A tyrosine on one of the target's helices stood out in the binding site, its ring met by a cluster of nonpolar binder side chains. The target was a cullin neddylation domain-containing protein from flowering plants (Mesangiospermae), possibly a single domain of it. All structures and outcomes here were computed, and none came from an assay.

Target sequence: MQFEITLLHLQIPLPPVDEKKKVIEDVDKDRRYAIDASIVRIMKSRKVLGHQNLVMECVEQLGRMFKPDFKAIKKRIEDLITRDYLERDKDNPNMFRYLA

Starting binder: NNSDKQAIILILYIQIKIVLFIWALLRKEIKKLEPLFLKQVKKAMRKDHKRSKKQQEEDTKLGDQLPISLTQAKYAKIKAIEVVLSLAKQLKAQ

Predicted structure:
């Protein structure tokens, strides 16, 4: 019994030590993709939208998948501006305009 | 006492096998969902200047929402890894 149980245990492969870290990093990457896609989809539809409304619609759209951190949404907005998806309004920096 | 120890070892072994089976199912589901997720991301990120008005409207349709189950499957995979490692530690302590 004890010898056979030990032998059966040795036949069961365990996850690699770093597998959990890899999956967590994959989730973080997926979240960034999802936030980017949500922001762009909203701005394609609205054309012009204020920061508060953009964040609120993004949270609502993604809420079935995960609850995004507000700082994460702000960071993705700033990245999308550098990638020419949207711009800040010159007269009101809290308003965004879709560029693409 | 030795009989009790053998019963505990058997239970832990069975639990590890069940969780590893669930982990394998989650890997298979993630493989299926990942390309669908990436396709929807690419579709959402297309810039409009090369697309017709009809294509622009289809890019925003509700049916093109990101599959929510990919993130859920990856979270379940993380949990399964945690459970297997905890069970393996308990088994080694026997």

The 94-residue minibinder met the target with two helices and the loop between them. Each mutant was made from, and compared with, the best design so far, called the template. Substitutions always refer to the binder.

## Mutant 1: K47F

K47F left predicted binding essentially unchanged, and the template stayed. The loop lysine had rested against target Y85 and A100 and hydrogen-bonded to the backbone of target R83. Phenylalanine kept the packing without the bond, which suggested that this bond was dispensable or that the ring made up for it.

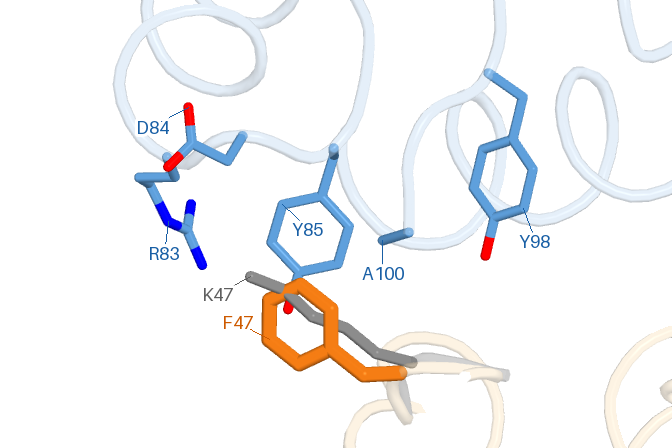
K47F near target R83, Y85 and A100, with the old side chain gray, the new one orange and target residues blue. In every panel, a dashed line is a polar contact in that particular model; some don't hold up in repeat predictions, and the text doesn't count them.

## Mutant 2: M45L

M45L scored about level with the template and was not kept. At the end of helix 1, leucine lay against target D36, V40 and Y85 as methionine had, and the backbone hydrogen bond to that tyrosine persisted. Either nonpolar side chain seemed to suit this patch.

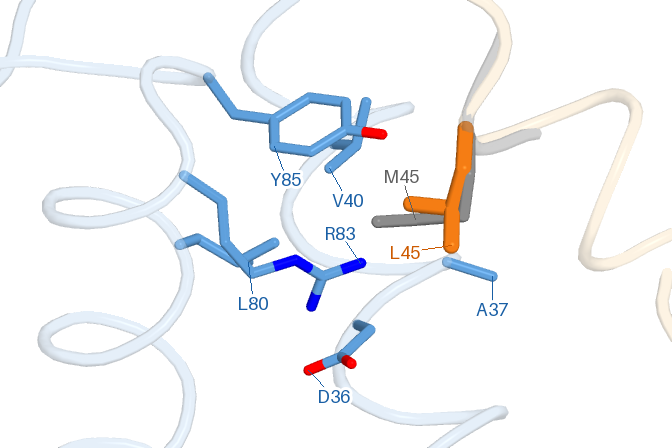
M45L with target D36, V40 and Y85.

## Mutant 3: D48F+A88F

D48F+A88F scored far below the template. In the loop, D48 had formed a salt bridge with target K44 and touched target Y98 and A100, while A88 on helix 2 met target L14. The mutant could not be placed reliably on the target. Lost charge or added bulk may have been responsible, but neither substitution was tested alone.

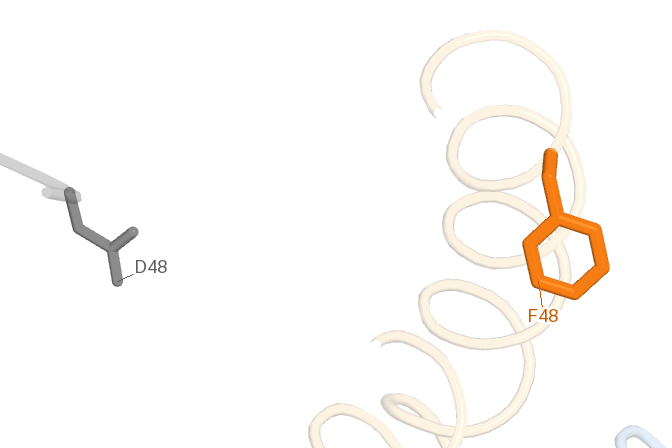
D48F, with the old binder laid onto the new pose and no target residue near enough to draw.

## Mutant 4: E82W

E82W brought a large predicted loss. The glutamate on helix 2 had lain against target K20 and paired with its charge. With tryptophan, the calculation found no trustworthy binding arrangement, so there were no new contacts to explain the result. The large ring may have been hard to accommodate.

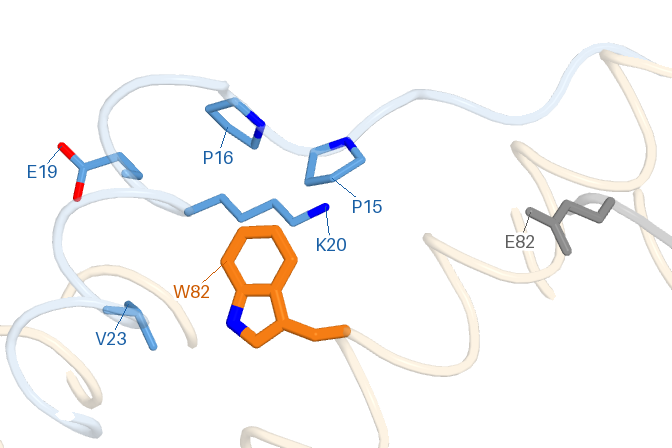
E82W near target E19, K20 and V23, with the old binder laid onto the new pose.

## Mutant 5: A44V+T60Q

A44V+T60Q increased predicted affinity and became the template. On helix 1, valine retained alanine's contact with target A37 and backbone bond to target K44, and also reached target V40 and R41. Position 60 on helix 2 shifted from target K44 to R41. Binder P67 took over from L66 against target M65, while binder D48 lost its packing against target A100. Fuller coverage around the target arginine may have helped, though the substitutions' shares could not be separated.

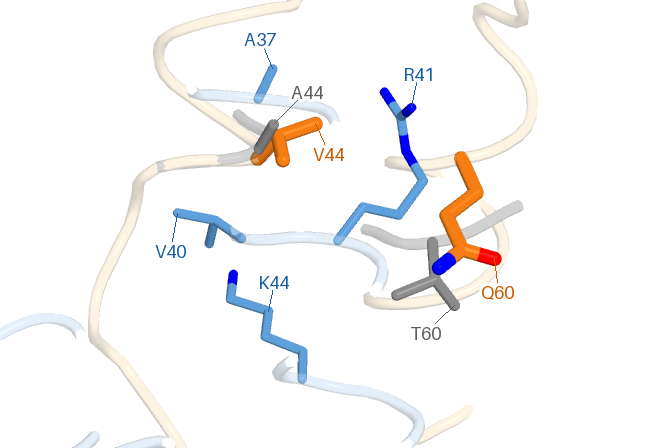
A44V+T60Q with target A37, V40, R41 and K44.

## Mutant 6: W23M

W23M was favored by the calculation and carried forward. Tryptophan on helix 1 had touched target P15 and E19, whereas methionine met only the proline. Binder L85 replaced I81 against that proline, and binder D48 made a salt bridge to target K44 and a backbone bond to target A100. A slimmer, flexible side chain may have let the binder settle more closely.

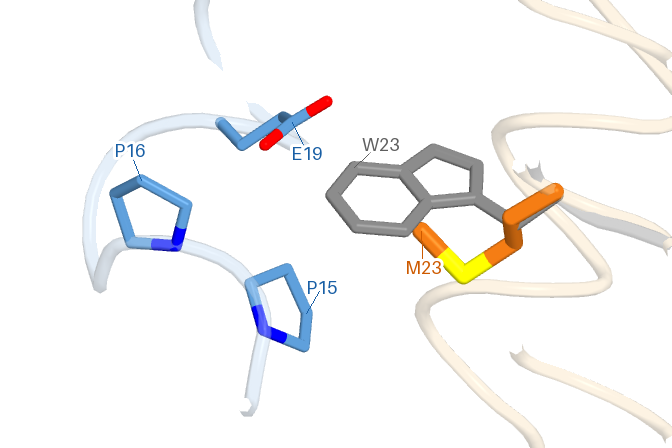
W23M beside target P15, P16 and E19.

## Mutant 7: H49D

With H49D, predicted affinity hardly moved, and the template was retained. The loop histidine had shared a backbone hydrogen bond with target A100. Aspartate instead formed a salt bridge with target K44, while binder D48 lost its own bridge to that lysine and its bond to target A100. The loop appeared to trade one charge pair for another.

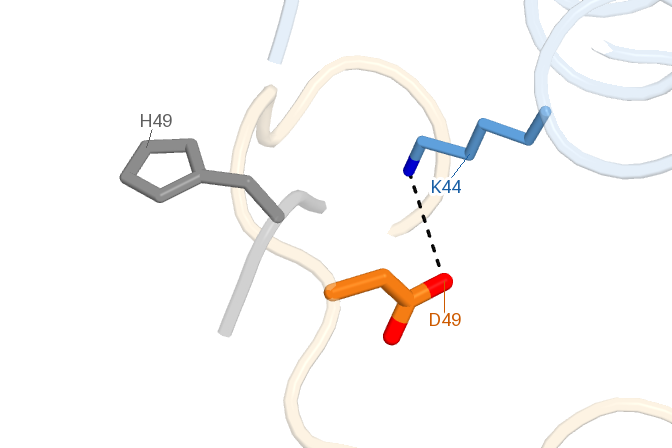
H49D and target K44, with the old binder laid onto the new pose.

## Mutant 8: Y13T+I81W

Y13T+I81W sharply reduced predicted binding. On helix 1, Y13 had leaned on target I12, which the shorter threonine only grazed. On helix 2, position 81 went from target E19 and K20 to P15 and K20. Binder M23 and A88 lost their respective contacts with target P15 and L14. Either substitution, or both, could have loosened the hold on this target loop.

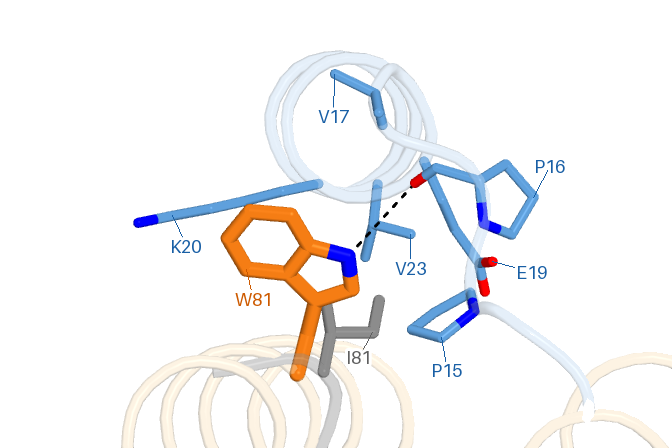
I81W near target P15, E19 and K20.

## Mutant 9: D48Y+I78V

D48Y+I78V was strongly disfavored by the calculation. Tyrosine gave up the aspartate's salt bridge to target K44 and backbone bond to target A100, leaving only a glancing contact. On helix 2, valine still met target K20, V23 and I24, as isoleucine had. The loop changed more visibly, but thinner packing at position 78 could also have contributed.

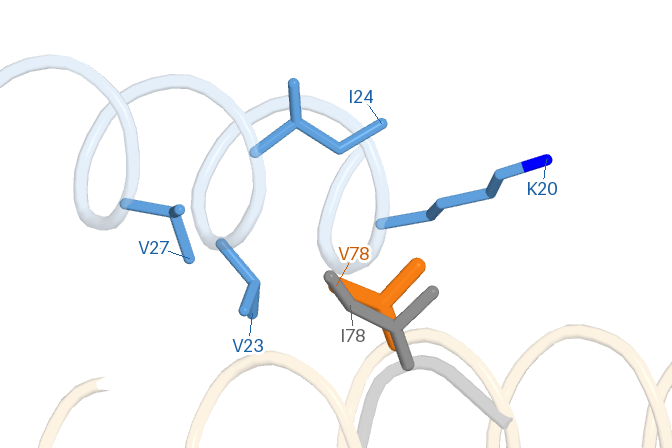
I78V with target K20, V23 and I24.

## Mutant 10: F37I+L85M

Predicted affinity decreased with F37I+L85M. The F37 ring on helix 1 had covered target D30 and Y33, whereas isoleucine made no lasting contact. Position 85 on helix 2 touched target P15 with either side chain. Lost aromatic packing seemed the likelier cause, although it was not isolated.

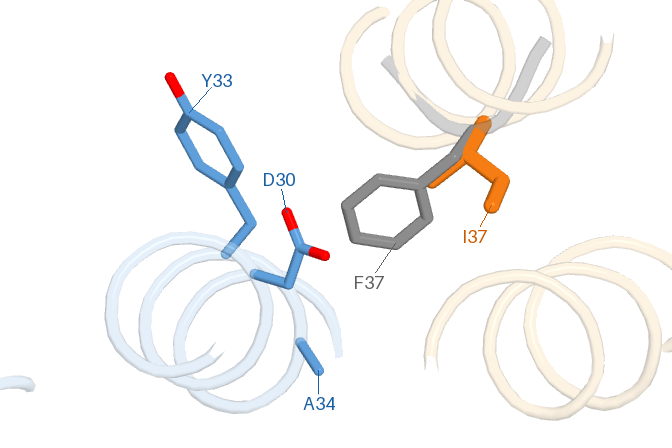
F37I beside target D30, Y33 and A34.

## Mutant 11: K47Y+I78L

K47Y+I78L scored below the template. Tyrosine preserved the lysine's contacts with target R83, Y85 and A100, and leucine stayed against target K20, V23 and I24. Binder D48 lost its backbone bond to target A100, but that had also happened without penalty in H49D. The contacts did not explain this result.

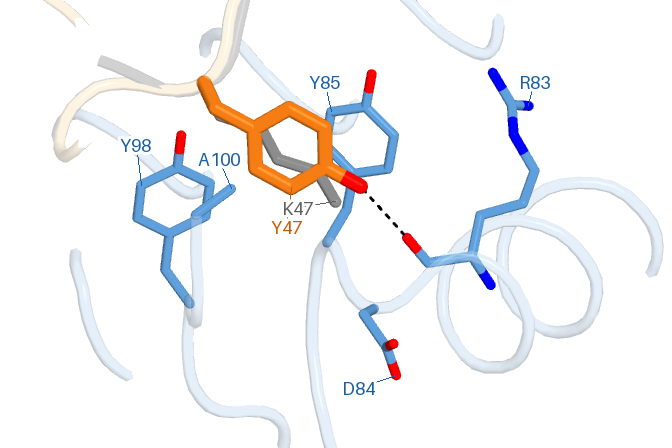
K47Y with target R83, Y85 and A100.

## Mutant 12: Y75R

Y75R gave neither a clear predicted gain nor a loss and was not adopted. The tyrosine on helix 2 had rested on target V27 and hydrogen-bonded to target R31. Arginine gave up both interactions and brought a positive charge near that target arginine. This tolerance suggested that the position contributed little.

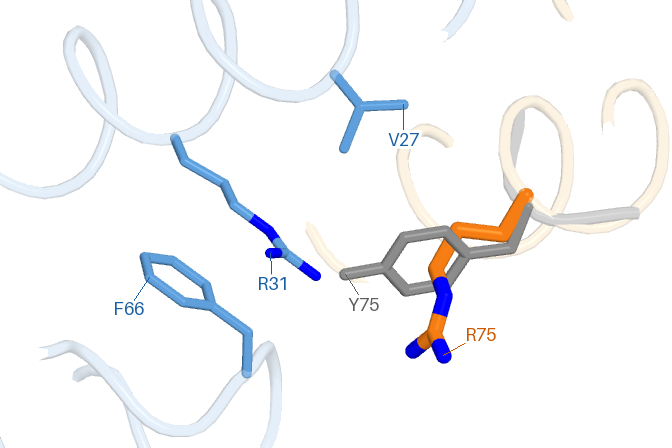
Y75R near target V27, R31 and F66.

## Mutant 13: V44A+P67F

V44A+P67F improved predicted binding and became the template. Proline on helix 2 had touched only target M65, while phenylalanine spread across target D30, R31, A34, M65 and F66. The restored alanine kept target A37 but lost target R41 and the backbone bond to target K44.

The binder loop also rearranged: K47 bonded to target D84 and Y98 instead of R83, and binder D48 exchanged its salt bridge with target K44 for a backbone bond. Burial of the new ring was a plausible source of the gain, but P67F was never tested alone.

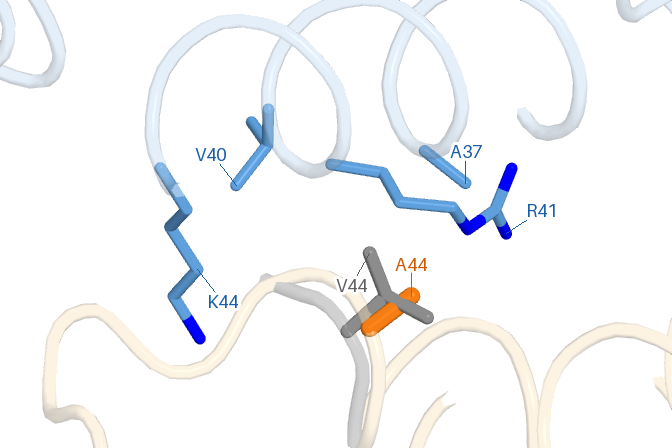
V44A with target A37, V40, R41 and K44.

## Mutant 14: L91H

Predicted binding was about the same with L91H, so the template stood. Near the end of helix 2, leucine had only brushed target L7 and I12, and histidine had no consistent partner. There was probably little to lose at this edge of the interface.

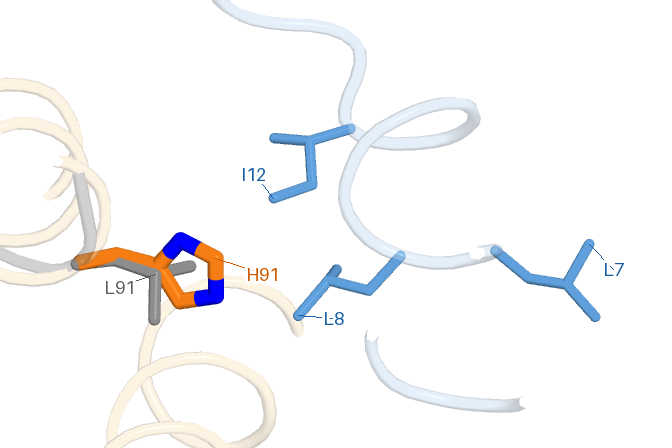
L91H near target L7, L8 and I12.

## Mutant 15: L38V

L38V scored on a par with the template and was set aside. Leucine on helix 1 had pressed against target Y33, which the shorter valine scarcely reached, and binder T71 picked up a contact with target D30. Binder F37 and V41 may have covered the tyrosine well enough.

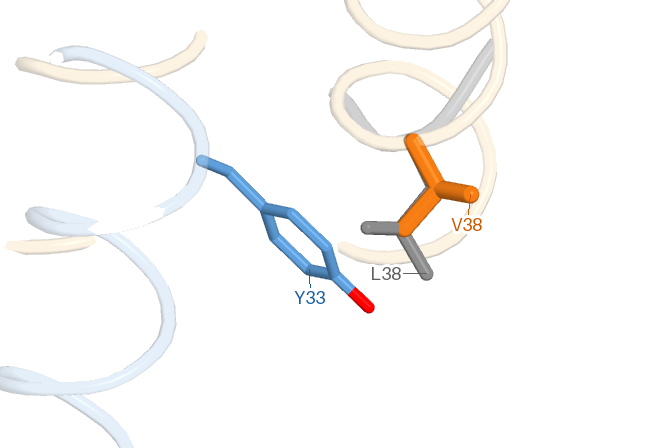
L38V beside target Y33.

## Mutant 16: M23L+Y75I

M23L+Y75I made no appreciable difference to predicted affinity and was not kept. Leucine met target P15 as methionine had. Isoleucine lost the tyrosine's contacts with target V27 and R31, again suggesting that they were expendable, although a new salt bridge from binder R27 to target E19 may have compensated.

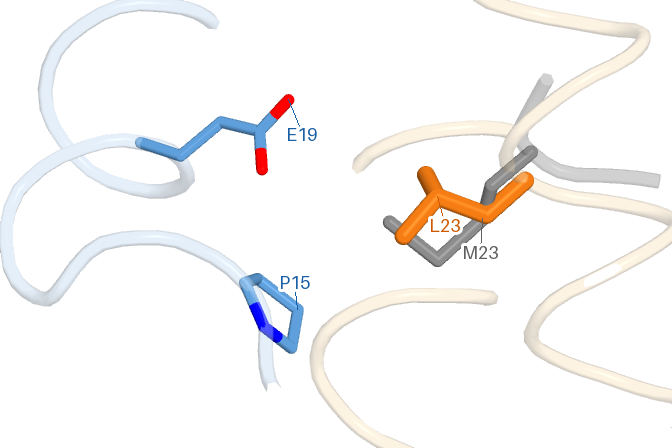
M23L with target P15 and E19.

## Mutant 17: F37K+I81E

F37K+I81E produced a predicted loss. Lysine formed a salt bridge with target D30 but gave up the ring's packing against target Y33. Glutamate touched target P15 and put a negative charge beside target E19, where isoleucine had packed. Binder K77 and I78 also slipped off target V23 and I24, respectively. Lost nonpolar contact and charge repulsion were both plausible causes.

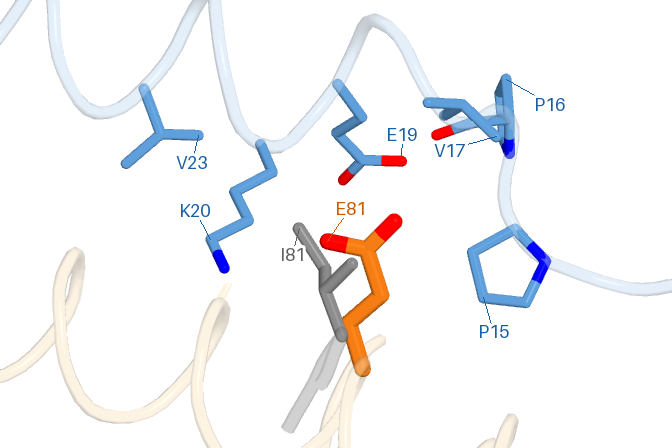
I81E near target P15, E19 and K20.

## Mutant 18: I9Q

I9Q was neutral in the calculation and was not carried forward. Early in helix 1, isoleucine had touched target F3, while the polar glutamine found no stable contact. That peripheral packing appeared to add little.

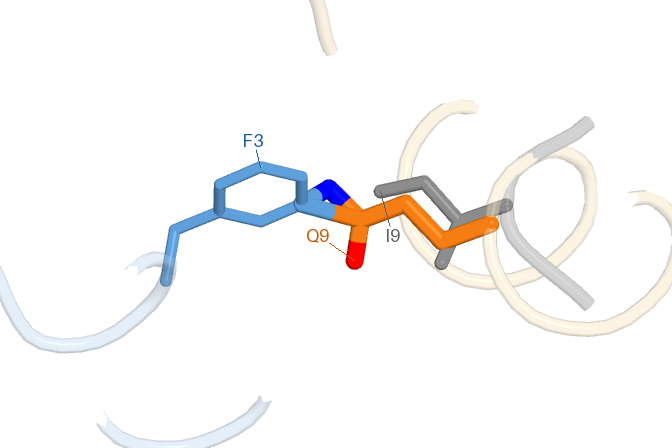
I9Q beside target F3.

## Mutant 19: M45L+E82I

M45L+E82I left predicted binding about unchanged, and the template remained. Leucine again reproduced methionine's contacts with target D36, V40 and Y85. Isoleucine stayed against target K20 without the glutamate's salt bridge. The large loss with E82W therefore probably reflected tryptophan's size or shape more than the missing charge.

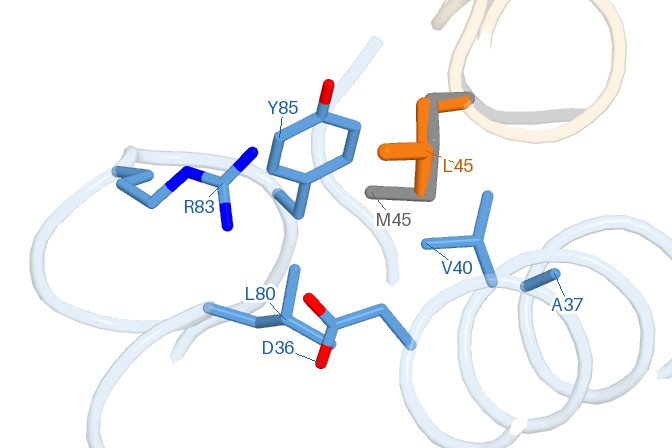
M45L among target D36, A37, V40 and Y85.

## The best design

Mutant 13 was the best design overall and scored far above the starting binder. It carried W23M+T60Q+P67F, with position 44 back at alanine, and its interface was predicted with confidence.

Final binder: NNSDKQAIILILYIQIKIVLFIMALLRKEIKKLEPLFLKQVKKAMRKDHKRSKKQQEEDQKLGDQLFISLTQAKYAKIKAIEVVLSLAKQLKAQ

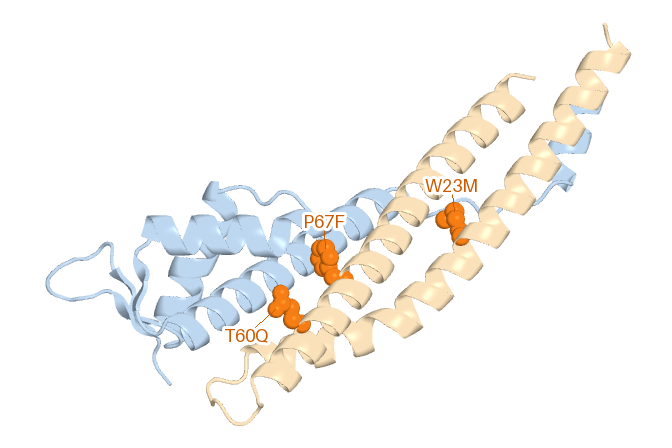
The final complex, with the target pale blue, the binder pale orange and side chains that differ from the start as orange spheres.

## What the predictions favored

The predictions favored nonpolar side chains sized to their sites. The best design had an aromatic ring at binder position 67 against target A34, M65 and F66, another at binder position 37 against target Y33, and glutamine at binder position 60 beside target R41. Binder I78 and I81 covered the target helix from E19 to I24. All these preferences came from paired substitutions. The only isolated gain was methionine over tryptophan at binder position 23, next to target P15.

Around the binder loop, methionine or leucine at position 45 served equally against target V40 and Y85. Aspartate at binder position 48, near target K44, looked worth keeping, since both paired mutants with an aromatic there scored far lower. Binder positions 9, 38, 49, 75 and 91 tolerated the changes tried, and position 82 accepted isoleucine.

The calculations argued against tryptophan at binder position 82. Less directly, they also argued against large rings at binder positions 48, 81 and 88, removing the rings at 13 and 37, and placing a negative charge beside target E19.